# Side-chain replacements in a nanobody against a prophage protein

The target was a prophage protein from Gammaproteobacteria, or possibly one domain of it. The site comprised a helical face, adjacent strands and surrounding loops, and was approached by all three CDRs of a nanobody (VHH).

Target sequence: MIVPVDVNRDEHGYWTHPALTRSGCETPAELCYWLRTHGLECFVMTMRDEATEAFAAGFTDEAPDARGWLLEPPDNDGWFLGSVHDTSDGPVCYWFRNTTKA

Starting nanobody: QVQLVESGGGLVQVGGSLRLSCVVSGSIFDVGALGWYRQAPGKRREMVADIYASGDTKYAGSVKGRFTISRDNAKKTSYLQMNNVKPEDTGVYYCRLNLLRNYWGQGTQVTVSS

All structures and binding changes described here were predicted by a computational model, not observed experimentally. Residues are numbered sequentially along each chain, not by an antibody scheme. Each round made one replacement in the current lead, initially the starting nanobody, and was judged against that lead.

## Round 1. N98L

N98L, in CDR3, was predicted to impair binding severely. The asparagine had rested against target F43 and V44 and hydrogen-bonded to the V44 backbone; with leucine, no reliable complex was obtained. Leucine's side chain cannot hydrogen-bond, which suggested that this polar link anchored the loop.

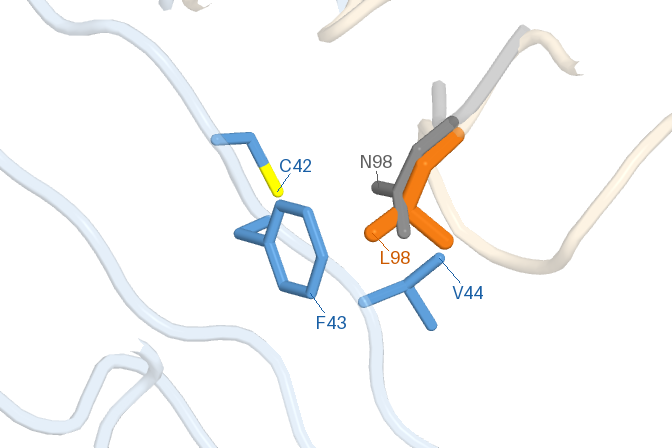
N98L laid onto the earlier pose, with the old side chain in gray, the new one in orange and target C42, F43 and V44 in blue. In every panel, a dashed line is a polar contact in that particular model; only those that persist from model to model count as bonds in the text.

## Round 2. L100F

With L100F in CDR3, predicted affinity was essentially unchanged, and the lead was kept. Leucine occupied a hydrophobic patch formed by target P28, L31, C32 and Y94. Phenylalanine also reached target L35 and C42, but binder L99 lost contact with C32, possibly offsetting the gain.

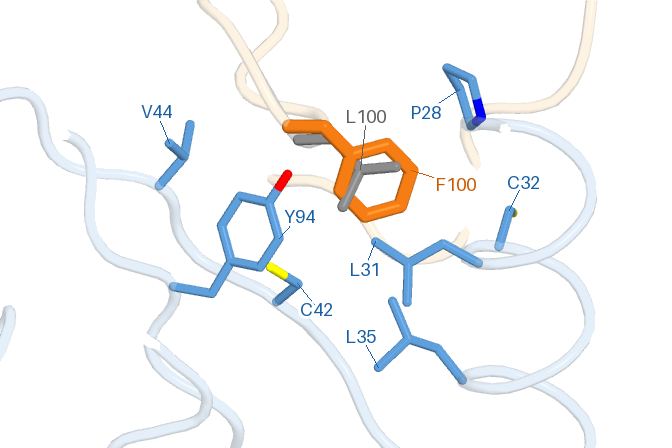
L100F with target P28, L31, C32, L35, C42, V44 and Y94.

## Round 3. L99I

The CDR3 replacement L99I underperformed in silico. Both isomers lay against target C32, so the contacts did not explain the difference. Isoleucine branches closer to the backbone and may have suited the loop less well.

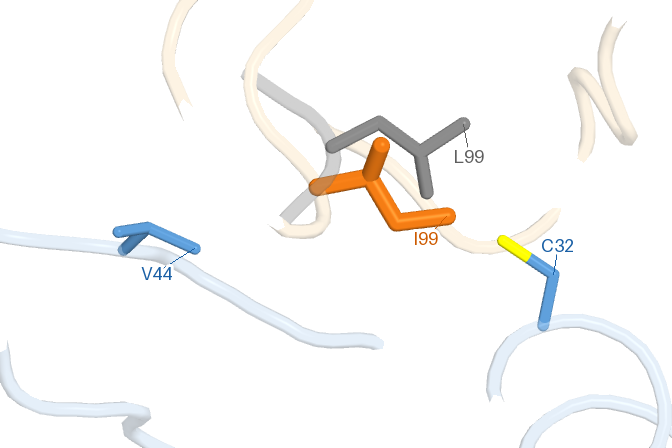
L99I with target C32 and V44.

## Round 4. A33G

The modelled interface deteriorated with A33G in CDR1. The alanine methyl group had met target F43, whereas glycine only grazed target C42. Losing this small hydrophobic contact, perhaps along with some backbone rigidity, probably accounted for the decline.

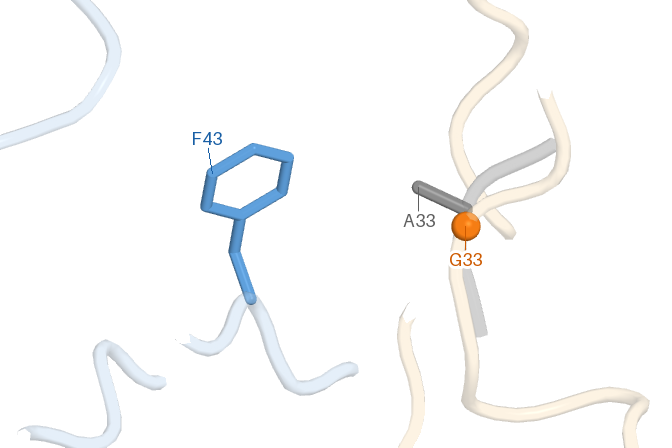
A33G with target F43.

## Round 5. V31L

V31L, in CDR1, made no appreciable difference to predicted binding and was not retained. Valine contacted target L35 and R36 and formed a backbone-to-backbone hydrogen bond with target C42. Leucine kept the side-chain contacts and added target C32 but lost the bond, apparently an even exchange.

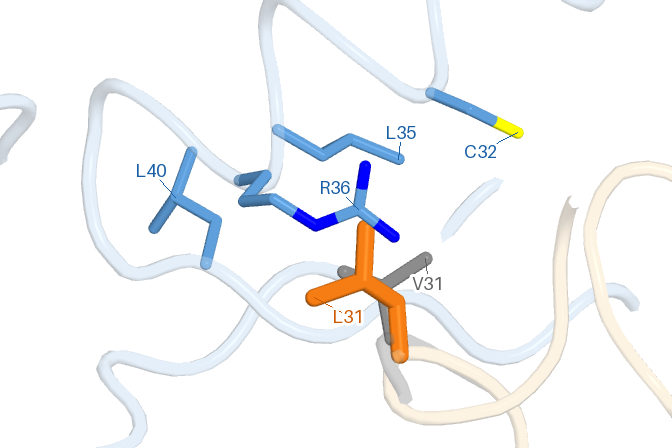
V31L with target C32, L35, R36 and L40.

## Round 6. N102L

Predicted affinity increased with N102L in CDR3, and this variant became the current lead. Asparagine had only brushed target V44, while leucine settled against it. A nonpolar side chain plausibly made a better partner for valine than an amide did.

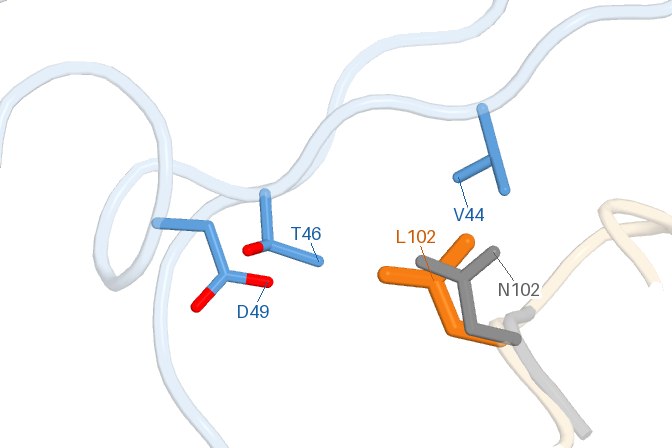
N102L with target V44, T46 and D49.

## Round 7. L34M

L34M, in CDR1, left predicted binding about level, and leucine stayed. Neither side chain made a persistent contact with the target, consistent with a conservative hydrophobic exchange outside the interface.

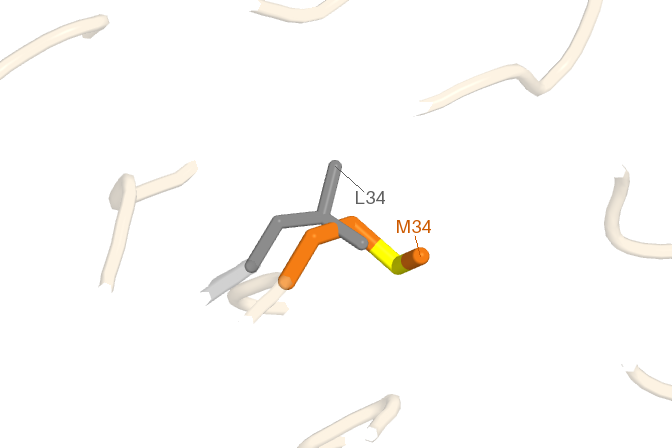
L34M, with no target residue close enough to be drawn.

## Round 8. F29V

The CDR1 replacement F29V outperformed the current lead in silico and was carried forward alongside N102L. Neither phenylalanine nor valine steadily touched the target, so the contacts offered no explanation. An indirect effect on the shape of CDR1 was possible.

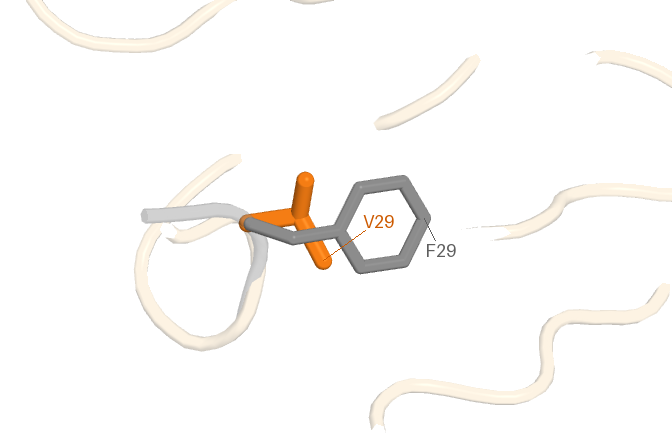
F29V, with no target residue close enough to be drawn.

## Round 9. L34M

Applied to the new lead, L34M again had little effect on predicted affinity and was set aside. Binder position 34 still did not engage the target. Contacts from binder I28 to target Y33 and from binder L102 to target V44 disappeared without evident cost, suggesting that neither was essential.

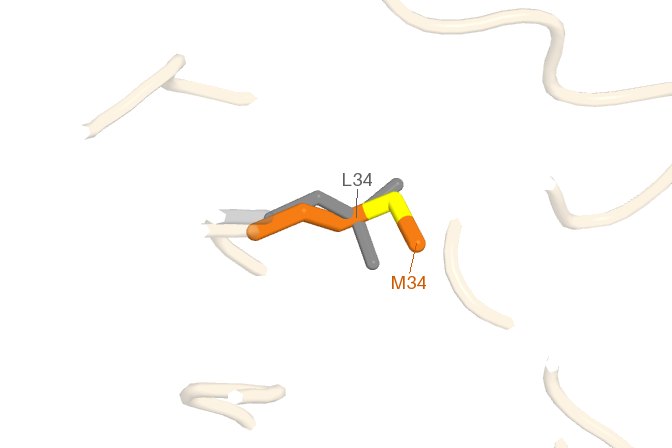
L34M, with no target residue near enough to appear.

## Round 10. N98L

Repeated in the current lead, N98L made the nanobody much less likely to bind, by the model. Once more, no dependable pose emerged without the asparagine that contacted target F43 and hydrogen-bonded to the V44 backbone. The replacements adopted since round 1 did not compensate.

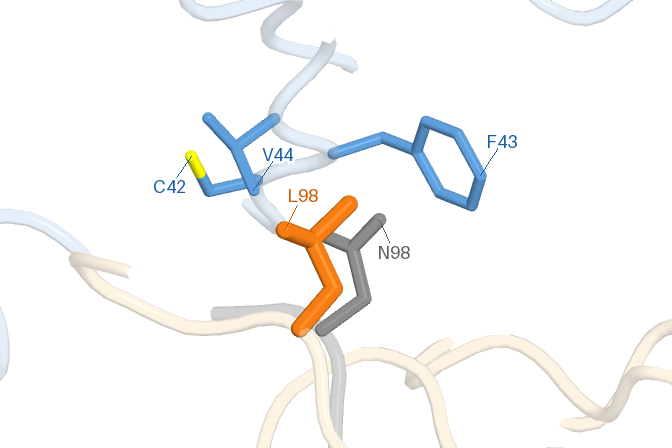
N98L superimposed on the earlier pose, with target C42, F43 and V44.

## Round 11. Y52F

Y52F, in CDR2, performed comparably to the lead in silico and was not adopted. Phenylalanine preserved tyrosine's contacts with target F43 and W79 and added target P74, while binder L102 lost touch with V44. The aromatic ring therefore seemed to matter more than the hydroxyl.

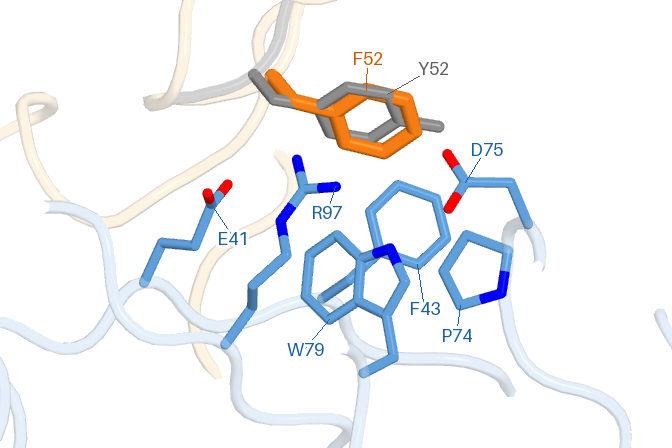
Y52F with target E41, F43, P74, D75, W79 and R97.

## Round 12. I28R

Predicted binding held steady with I28R in CDR1, and isoleucine was kept. Isoleucine touched target C32, Y33 and R36; arginine retained only the C32 contact and brought a positive charge near R36. Elsewhere, binder V31 gained target C32 and binder S54 gained a hydrogen bond to target E41, while the L102 contact with V44 lapsed. These shifts may have balanced out.

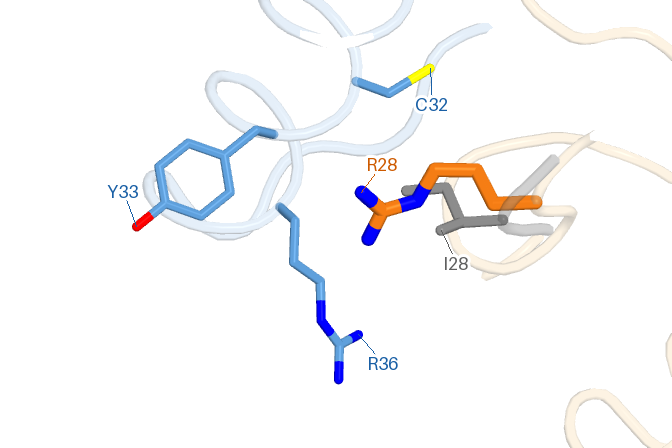
I28R with target C32, Y33 and R36.

## Round 13. D30A

D30A, in CDR1, decreased predicted affinity. Aspartate had formed a salt bridge with target R36, whereas alanine made no lasting contact, and binder I28 also parted from target C32. The charge pair probably helped hold CDR1 against the helix.

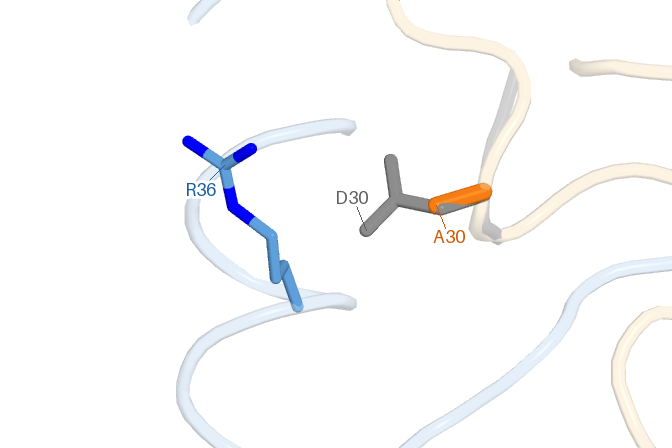
D30A with target R36.

## Round 14. A53K

The CDR2 replacement A53K was predicted to impair binding. Like alanine, lysine lay against target E41 and hydrogen-bonded to it through the backbone, but it formed no salt bridge there. It also reached target T99, while binder Y52 gained contacts with target N76 and binder K58 paired with target D75. These additions did not explain the decline; a long, charged side chain may have been hard to accommodate.

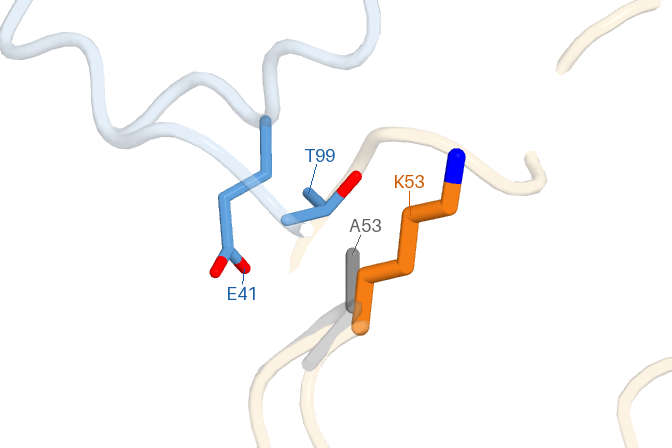
A53K with target E41 and T99.

## Round 15. L100M

With L100M in CDR3, the modelled interface deteriorated. Methionine met the same target residues as leucine: P28, L31, C32 and Y94. Binder V31 gained target C32, but binder I28 lost target Y33 and R36. Since phenylalanine had been tolerated, methionine's flexibility seemed a likelier liability than its size.

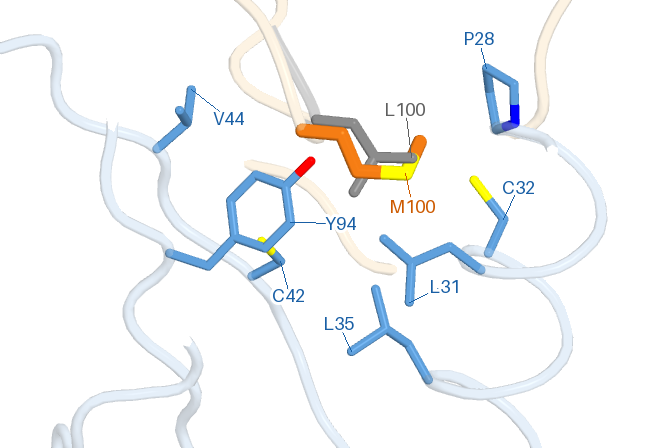
L100M with target P28, L31, C32, L35, C42, V44 and Y94.

## Round 16. A53N

A53N, in CDR2, underperformed in silico. Asparagine reproduced alanine's contact and backbone hydrogen bond with target E41 and added nothing, while binder L102 lost V44. Together with the lysine result, this suggested that the position preferred a small side chain to a larger polar one.

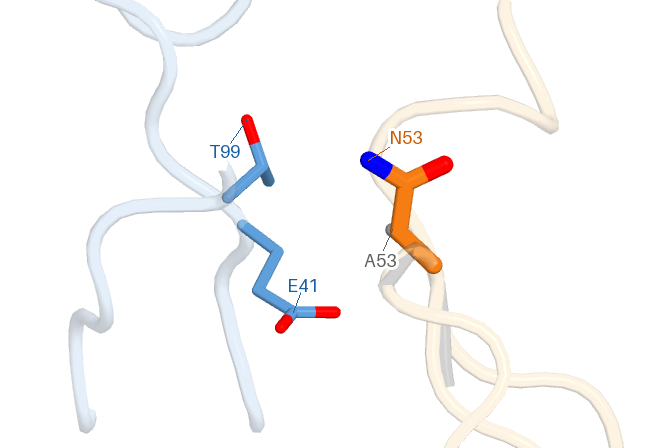
A53N with target E41 and T99.

## Round 17. S54R

S54R, in CDR2, was predicted to improve binding and joined F29V and N102L in the current lead. Serine had hydrogen-bonded to target R97 and, through its backbone, to target E41. Arginine kept the E41 bond, lay along target R97 and K101 and hydrogen-bonded to the backbone of target N98, while binder I28 lost target Y33. The added contacts may have helped, although the like charge of R97 was close by.

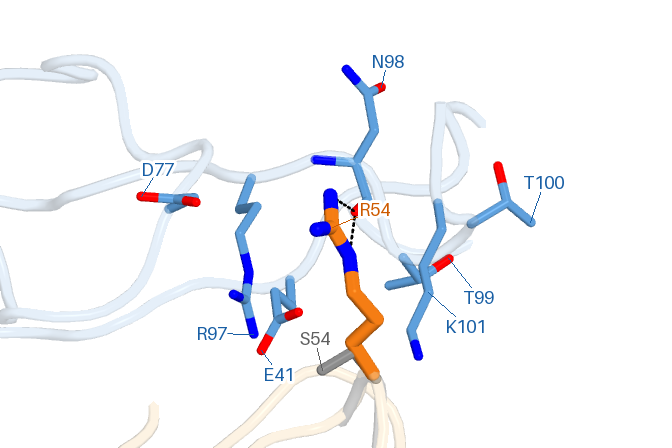
S54R with target E41, D77, R97, N98, T99, T100 and K101.

## Round 18. G32I

Predicted affinity decreased sharply with G32I in CDR1. Glycine had made only marginal contact with target C42; isoleucine merely skimmed target C32 and C42, and binder L100 lost its contact with C32. The branched side chain may have distorted a backbone conformation that needed glycine, disturbing CDR3 as well.

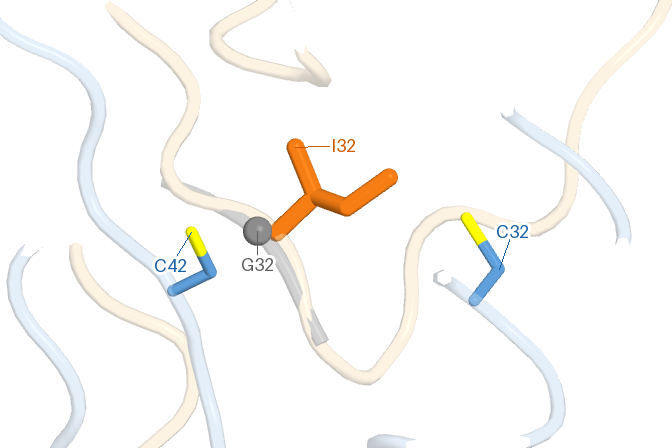
Binder G32I with target C32 and C42.

## Round 19. R54A

R54A, in CDR2, left predicted affinity roughly unchanged, so arginine remained. Alanine kept only the backbone hydrogen bond to target E41, giving up both the arginine side-chain contacts and the like-charge pairing with target R97. These may have cancelled, and the gain in round 17 may have owed as much to removing serine as to adding arginine.

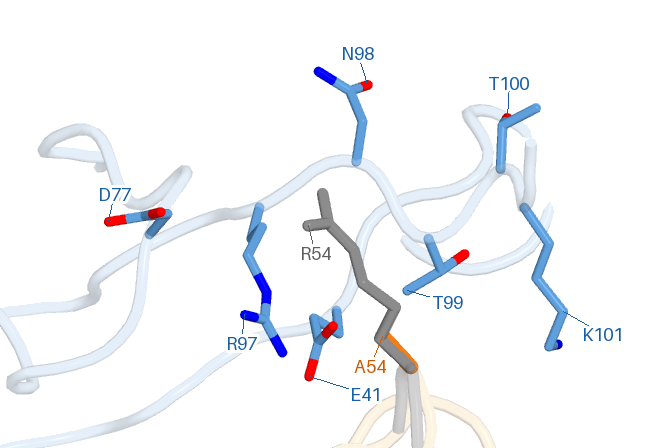
R54A with target E41, D77, R97, N98, T99, T100 and K101.

## Final design and target preferences

The best design was the lead from round 17, carrying F29V, S54R and N102L. It greatly outperformed the starting nanobody in silico, and its interface was predicted with confidence.

Final nanobody: QVQLVESGGGLVQVGGSLRLSCVVSGSIVDVGALGWYRQAPGKRREMVADIYARGDTKYAGSVKGRFTISRDNAKKTSYLQMNNVKPEDTGVYYCRLNLLRLYWGQGTQVTVSS

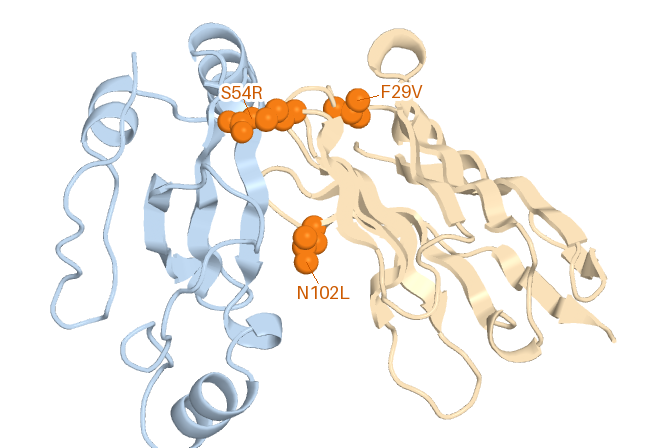
The whole final complex, with the target in pale blue, the binder in pale orange and side chains that differ from the start as orange spheres.

In CDR3, the predictions favored binder N98 hydrogen-bonded to the target V44 backbone, L99 against target C32, and leucine or phenylalanine at 100 in the hydrophobic patch. In CDR1, they favored D30 paired with target R36, valine or leucine at 31, glycine at 32, and A33 against target F43. In CDR2, they favored an aromatic ring at 52 beside target F43 and W79, alanine at 53, and arginine or alanine at 54, with backbone bonds to target E41. Binder D56 and K58 formed salt bridges with target R97 and D75 but were never varied.

Binder V29 and L102 were also favored, although neither held a steady contact in the final complex. The predictions argued most strongly against leucine at binder position 98 and isoleucine at 32, and also against removing the charge at 30 or the methyl group at 33, larger polar residues at 53, isoleucine at 99 and methionine at 100.